Engineer: The target is the putative anti-sigma factor antagonist TM_1442 from Megamonas: MEIRITKNDNLNVISLNGKLDVFGSEQAKKEILDKMTTQENIIIDMSHCNYISNYGLYLLSVIADKAKLLNINAIFVSITDKISEIFYLTGFTDTITLAPTVEDAIKEYALVS

The starting binder is a nanobody: EVQLLESGGGEVQPGGSLRLSCAASGFTLSDHYNSWYRQAPGKQREWVSTINDDGRTLYAESVKGRFTISRDNAKNTLYLQMSSLRAEDTAVYYCATDYNIEDDDGTVYAFNYWGQGTLVTVKP

How does it sit?

Analyst: All structures and binding effects here come from computation rather than measurement. Numbering is sequential along each chain.

The binder's Tyr33, Trp47, Thr50, Asn52, Arg56 and Leu58 gather around target Val22 and Phe23, with Tyr33 hydrogen-bonding to target Asp21. The binder's CDR3 loop forms hydrogen bonds with target Tyr51, Asn54 and Tyr55 and touches target Ile86. This is our initial parent sequence, replaced only when a candidate scores above it.

Engineer: What do the binder mutations Glu102→Gln/Val108→Glu do?

Analyst: Predicted affinity is lower. Glu102 has no stable partner, while Val108 rests against target Ile86. The candidate has no reliable pose, but a charge beside that hydrophobic residue is a plausible cost.

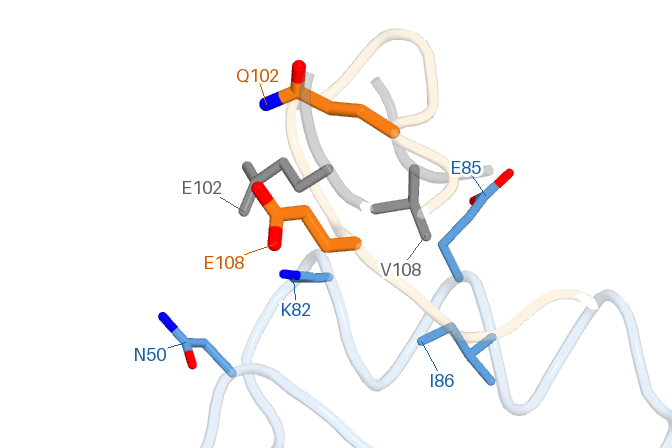
Val108→Glu/Glu102→Gln overlaid on the parent pose, with old side chains gray, new ones orange, and target Asn50, Lys82, Glu85 and Ile86 blue. Throughout, dashed lines are the polar contacts of just the one model drawn; some don't hold up in repeat predictions, and the text doesn't count them.

Engineer: And Asn100→Pro/Val108→Trp?

Analyst: It scores below the parent sequence. Asn100's backbone originally hydrogen-bonds to target Tyr51. Proline restricts the backbone, and tryptophan may be too large beside target Ile86, but the new arrangement is too uncertain to blame either.

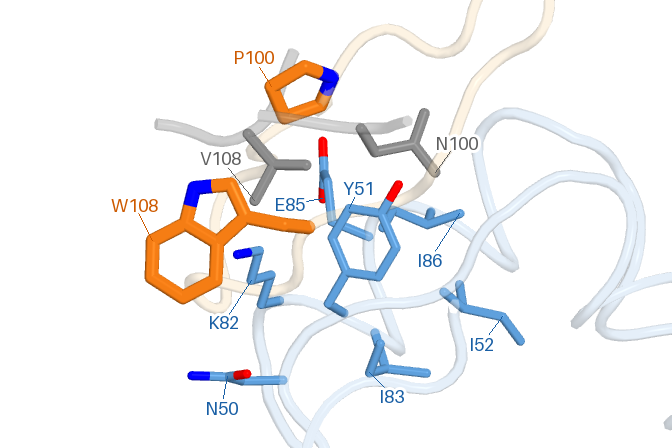
Val108→Trp/Asn100→Pro overlaid on the parent pose near target Tyr51, Lys82 and Ile86.

Engineer: What about Leu58→Pro/Tyr99→Thr?

Analyst: The pair is predicted to destabilize the complex. Leu58 lies against target Val22, Phe23 and Glu26, and Tyr99's backbone bonds to target Tyr51. No dependable pose emerges, though proline could sacrifice that packing and distort its own strand.

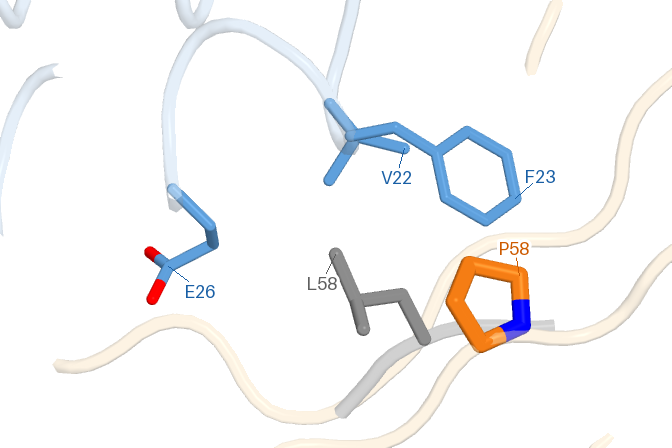
Leu58→Pro beside target Val22, Phe23 and Glu26.

Engineer: How does Tyr33→Arg/Arg56→His fare?

Analyst: Its predicted affinity is lower. Both original residues contact target Phe23, and Tyr33 also bonds to target Asp21. Arginine could in principle pair with that aspartate, but the new contacts are unresolved. Losing tyrosine's ring may matter more.

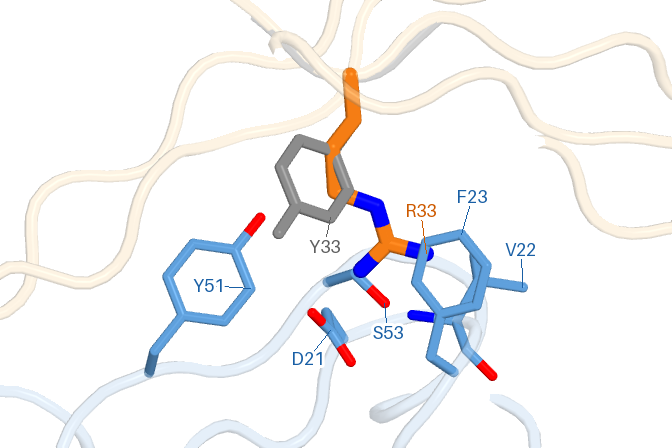
Tyr33→Arg overlaid on the parent pose near target Asp21, Val22 and Phe23.

Engineer: And Tyr33→His/Glu102→Tyr?

Analyst: This candidate scores below the parent sequence and cannot be placed reliably. With Glu102 making no lasting contact, one reading is that the shorter histidine cannot reach both target Asp21 and Phe23 as tyrosine does.

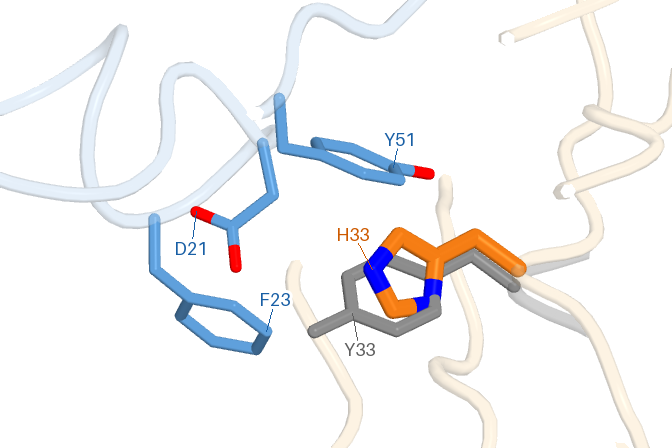
Tyr33→His beside target Asp21, Phe23 and Tyr51.

Engineer: What happens with Thr50→Tyr/Asp98→Gln?

Analyst: They are predicted to destabilize the complex. Thr50 sits against target Val22, while Asp98 hydrogen-bonds to target Asn54 and the backbone of target Asn54 and Tyr55. Both replacements are larger and might crowd these sites, though their placement is unknown.

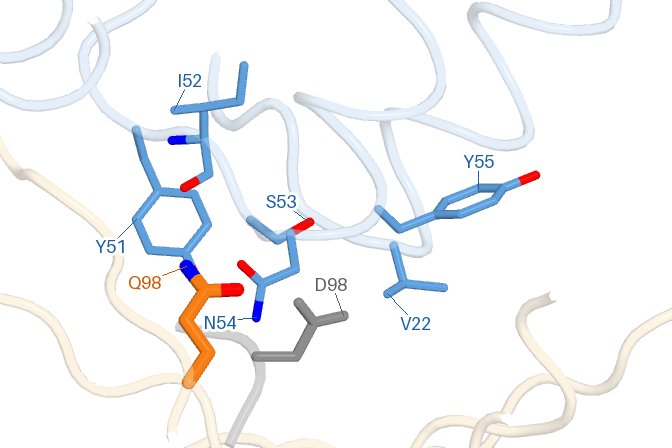
Asp98→Gln overlaid on the parent pose near target Ser53, Asn54 and Tyr55.

Engineer: What about Thr57→Gly/Tyr99→Asp?

Analyst: Predicted affinity is lower, with no trustworthy pose. Thr57 only grazes target Phe23, and Tyr99 bonds to target Tyr51 through its backbone, so the contacts don't explain the loss.

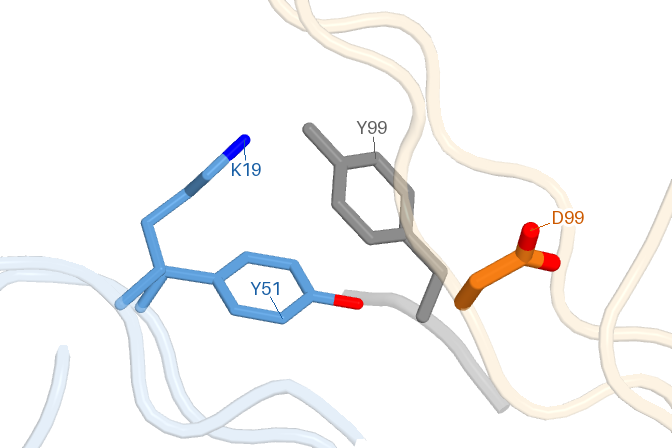
Tyr99→Asp beside target Lys19 and Tyr51.

Engineer: And Arg56→Leu/Asp98→Asn?

Analyst: That scores below the parent sequence. Leucine could plausibly replace arginine against target Phe23, whereas neutral asparagine may accept hydrogen bonds from the target backbone at Asn54 and Tyr55 less well than aspartate. Without a settled pose, this remains conjecture.

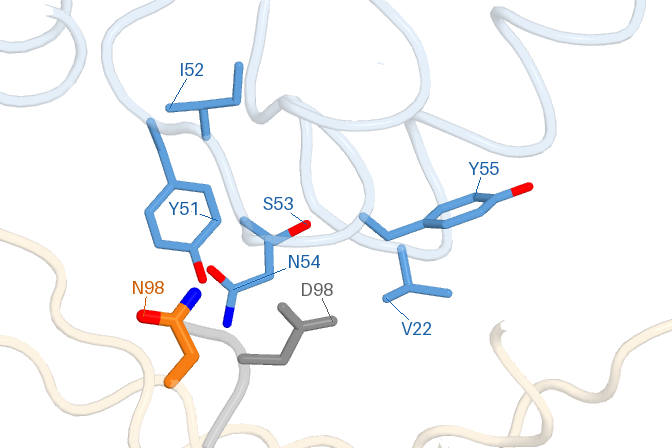
Asp98→Asn overlaid on the parent pose near target Ser53, Asn54 and Tyr55.

Engineer: How does Tyr99→Phe/Tyr109→Phe fare?

Analyst: Predicted affinity is much higher, and this becomes the parent sequence. Each mutation removes just a hydroxyl, yet the pose shifts. Where Tyr109 has no consistent contact, Phe109 nestles against target Ile52, Ile83 and Ile86. Binder Val108 gains a backbone-to-backbone hydrogen bond with target Asn50, while binder Thr107 and Asp103 meet target Asn50 and Lys82, respectively.

In exchange, position 99 loses its bond to target Tyr51, and binder Asp98 and Asn112 each lose one to target Asn54. The isoleucine patch probably prefers a ring with no polar group to bury, although the two mutations are not separated.

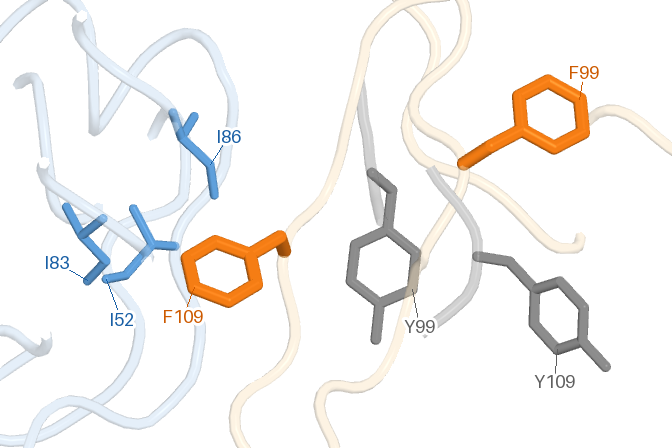
Tyr109→Phe/Tyr99→Phe, with the old binder overlaid on the new pose, near target Ile52, Ile83 and Ile86.

Engineer: What do Arg56→Ile/Phe111→His do?

Analyst: They are predicted to stabilize the complex, and both carry forward. Ile56 keeps the contact with target Phe23, and position 111 still only brushes target Asn54. Binder Thr107 moves from target Asn50 to Lys82, and binder Asn112's backbone bonds to target Asn54. A compact hydrophobic residue may suit the target's ring better than flexible, charged arginine, but either mutation could contribute.

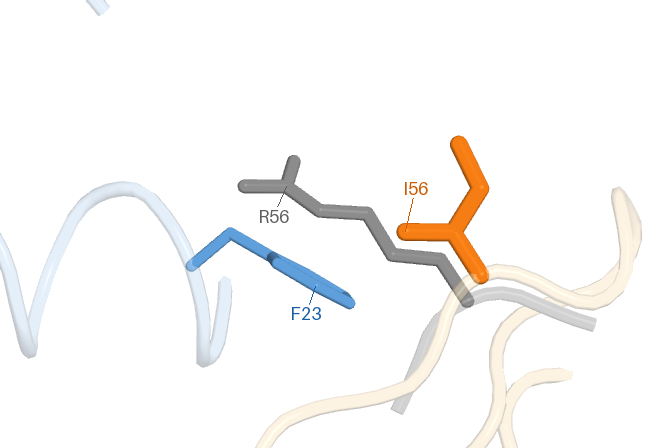
Arg56→Ile beside target Phe23.

Engineer: And Asn100→Pro/His111→Phe?

Analyst: Predicted affinity is essentially unchanged, so the parent sequence stays. Proline trades a hydrogen bond to target Tyr51 for a glancing touch, and position 111 remains marginal at target Asn54. Unless the effects cancel, neither that bond nor the histidine seems essential.

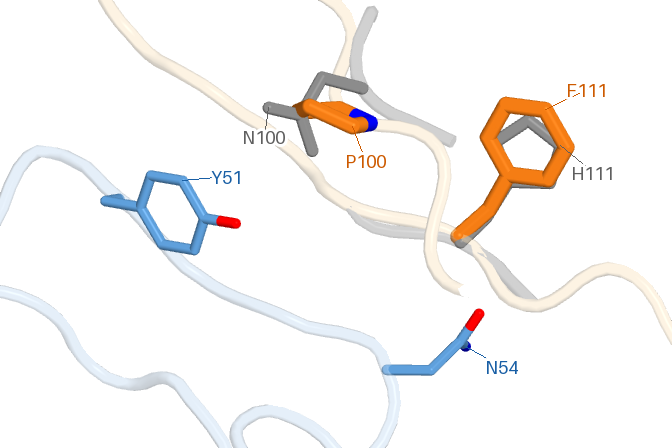
Asn100→Pro/His111→Phe beside target Tyr51 and Asn54.

Engineer: What about Asp98→Glu/Thr107→Val?

Analyst: This scores above the parent sequence and replaces it. Thr107 hydrogen-bonds to target Thr80 and contacts target Lys82 and Ile83, whereas Val107 leans on target Asn50 and Thr80. Asp98 by now only skims target Ser53, and glutamate adds a faint touch on target Tyr51. Nonpolar packing by valine may explain the gain, though its effect is not isolated.

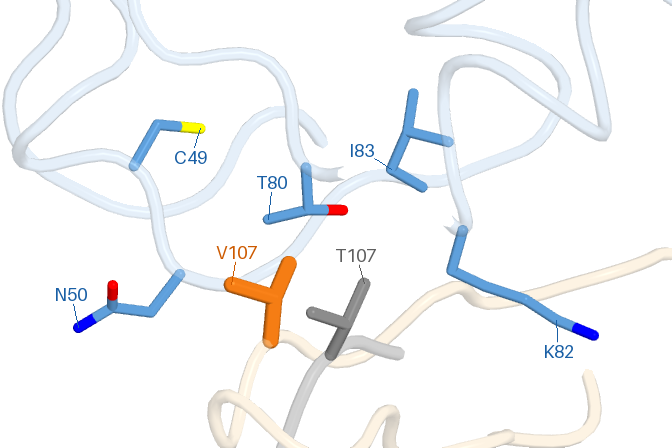
Thr107→Val among target Asn50, Thr80, Lys82 and Ile83.

Engineer: How does Glu98→Asp/Val108→Asp fare?

Analyst: Predicted affinity is far lower, and the pose becomes uncertain. Val108 pairs its backbone with target Asn50 and Ile52 and rests on target Tyr51. Earlier parent sequences tolerate Asp98, so suspicion falls on Asp108, which is charged and poorly suited to strand-like pairing.

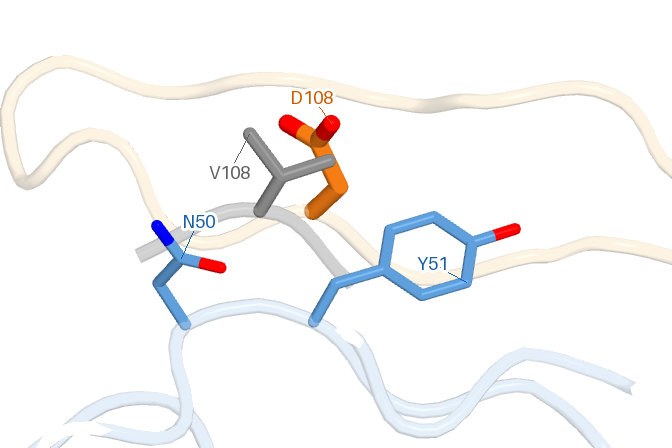
Val108→Asp beside target Asn50 and Tyr51.

Engineer: And Ala110→His/Asn112→Leu?

Analyst: These are predicted to destabilize the complex severely. Ala110 fits against target Tyr51 and Ser53 and pairs its backbone with target Ile52 and Asn54, while Asn112 hardly reaches target Asn54. The new contacts are undetermined, but histidine's bulk could force the backbones apart.

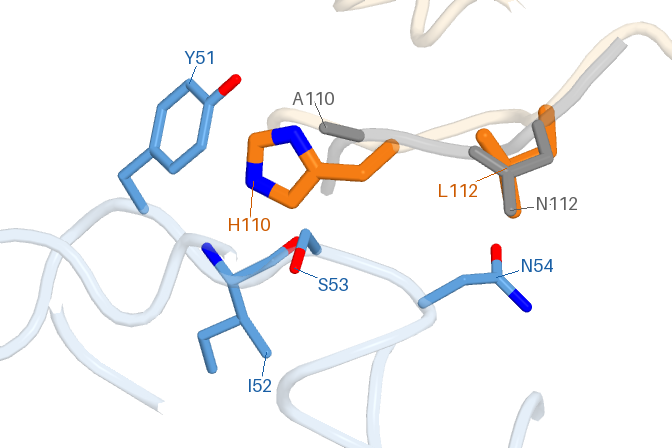
Ala110→His/Asn112→Leu overlaid on the parent pose near target Tyr51, Ile52, Ser53 and Asn54.

Engineer: What happens with Asp105→Ser/Val108→Phe?

Analyst: The candidate scores below the parent sequence. Position 105 loses a faint contact with target Thr80. Phe108 packs against target Lys82 and Ile86 instead of Tyr51, keeping the backbone bond to target Ile52 but losing the one to Asn50.

Binder Val107 trades target Asn50 and Thr80 for Tyr51, and binder Thr50 leaves target Val22. A new salt bridge from binder Asp103 to target Lys82 apparently cannot offset this rearrangement.

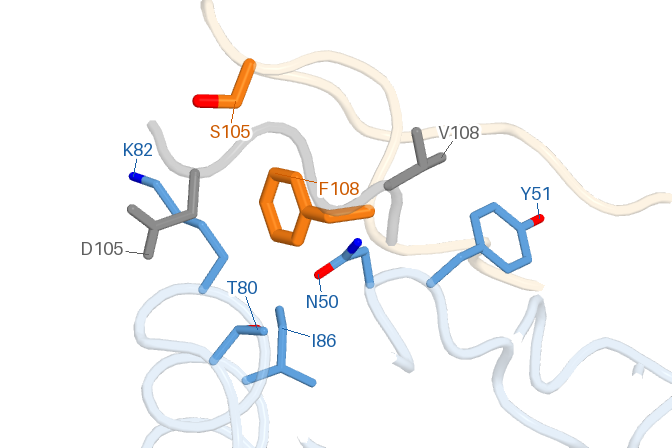
Val108→Phe/Asp105→Ser among target Asn50, Tyr51, Thr80, Lys82 and Ile86.

Engineer: What about Thr50→Val/Leu58→Val?

Analyst: Predicted affinity is much lower. Both original residues touch target Val22, and Leu58 also spans target Phe23 and Glu26. Valine may be too short at 58, or threonine's hydroxyl may matter at 50. No convincing pose is available to distinguish these explanations.

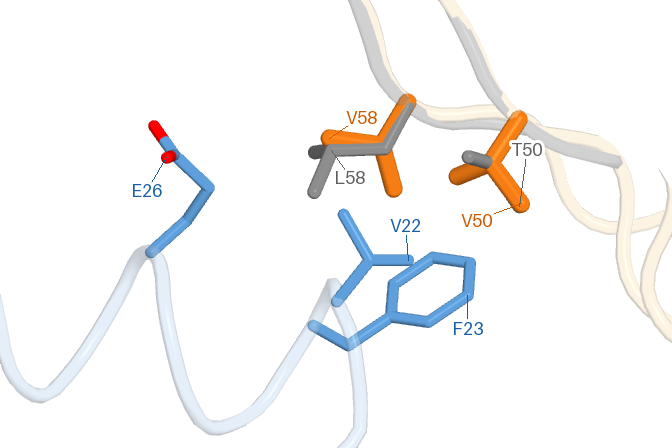
Leu58→Val/Thr50→Val overlaid on the parent pose near target Val22, Phe23 and Glu26.

Engineer: And Asn52→Trp/Glu98→Tyr?

Analyst: It scores far below the parent sequence, with no clear binding geometry. Binder Asn52 lies against target Phe23, and Glu98 lightly touches target Tyr51 and Ser53. There may be too little room for a large aromatic ring at one or both sites.

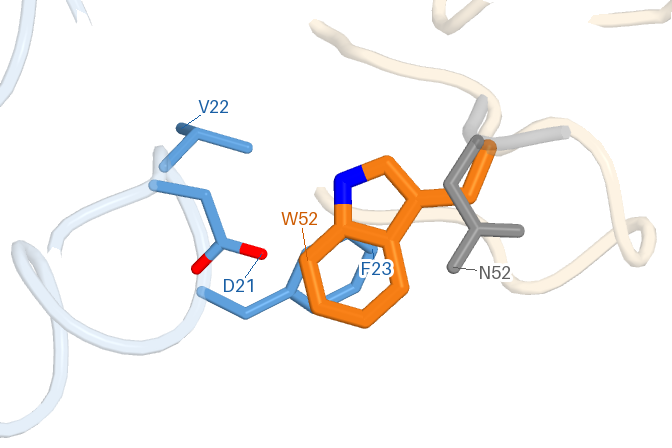
Asn52→Trp overlaid on the parent pose near target Asp21, Val22 and Phe23.

Engineer: What do Ala110→Thr/Asn112→Ala do?

Analyst: They are predicted to destabilize the complex greatly. Thr110 retains the packing against target Tyr51 and Ser53 and the backbone pairing with target Ile52. It still bonds to target Asn54's backbone, but no longer through its own backbone. Binder positions 109 and 112 lose contact with that asparagine, while binder Tyr33 gains target Val22. Even a small branched residue at 110 may disturb the fit, although losing Asn112 could also contribute.

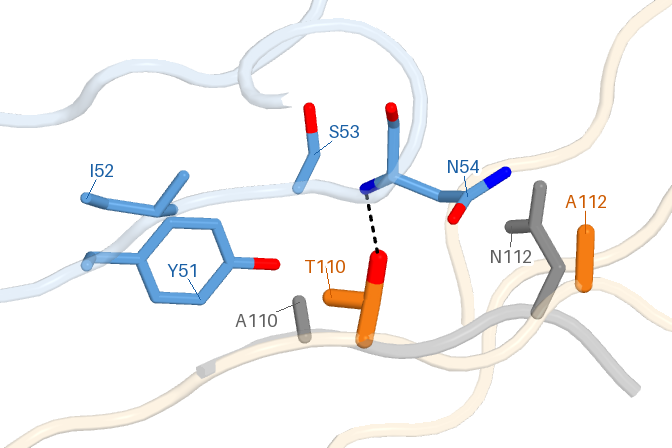
Ala110→Thr/Asn112→Ala beside target Tyr51, Ile52, Ser53 and Asn54.

Engineer: Which candidate ranks highest overall?

Analyst: The one carrying Arg56→Ile/Asp98→Glu/Tyr99→Phe/Thr107→Val/Tyr109→Phe/Phe111→His. Its interface is confidently modelled, and its predicted affinity is far higher than the starting design's.

Its sequence is: EVQLLESGGGEVQPGGSLRLSCAASGFTLSDHYNSWYRQAPGKQREWVSTINDDGITLYAESVKGRFTISRDNAKNTLYLQMSSLRAEDTAVYYCATEFNIEDDDGVVFAHNYWGQGTLVTVKP

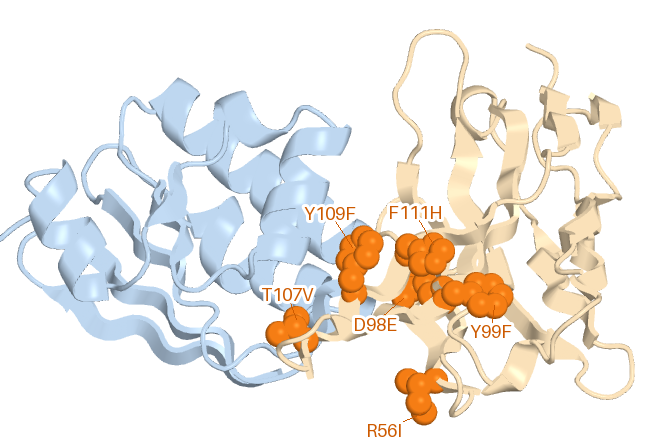
The final complex, with the target pale blue, the binder pale orange and side chains that differ from the start as orange spheres.

Engineer: What does this target want from a binder?

Analyst: The predictions favor a CDR3 that pairs its backbone with the target from Asn50 to Asn54. That means valine at binder position 108 and small alanine at 110, with Phe109 between them reaching target Leu57, Ile83 and Ile86. Binder Val107 and Asp103 add contacts around target Thr80.

They also favor close packing around target Val22 and Phe23, using aromatic Tyr33 and Trp47, compact Thr50 and Asn52, and aliphatic Ile56 and Leu58 on the binder. Tyr33 also supplies the hydrogen bond to target Asp21.

Because the mutations come in pairs, individual preferences are inferences. Binder positions 100 and 111 appear tolerant. The predictions argue against charge or bulk at 108, a hydroxyl on the ring at 109, enlarging 110, replacing Tyr33, shortening Leu58, and large rings at 50 or 52.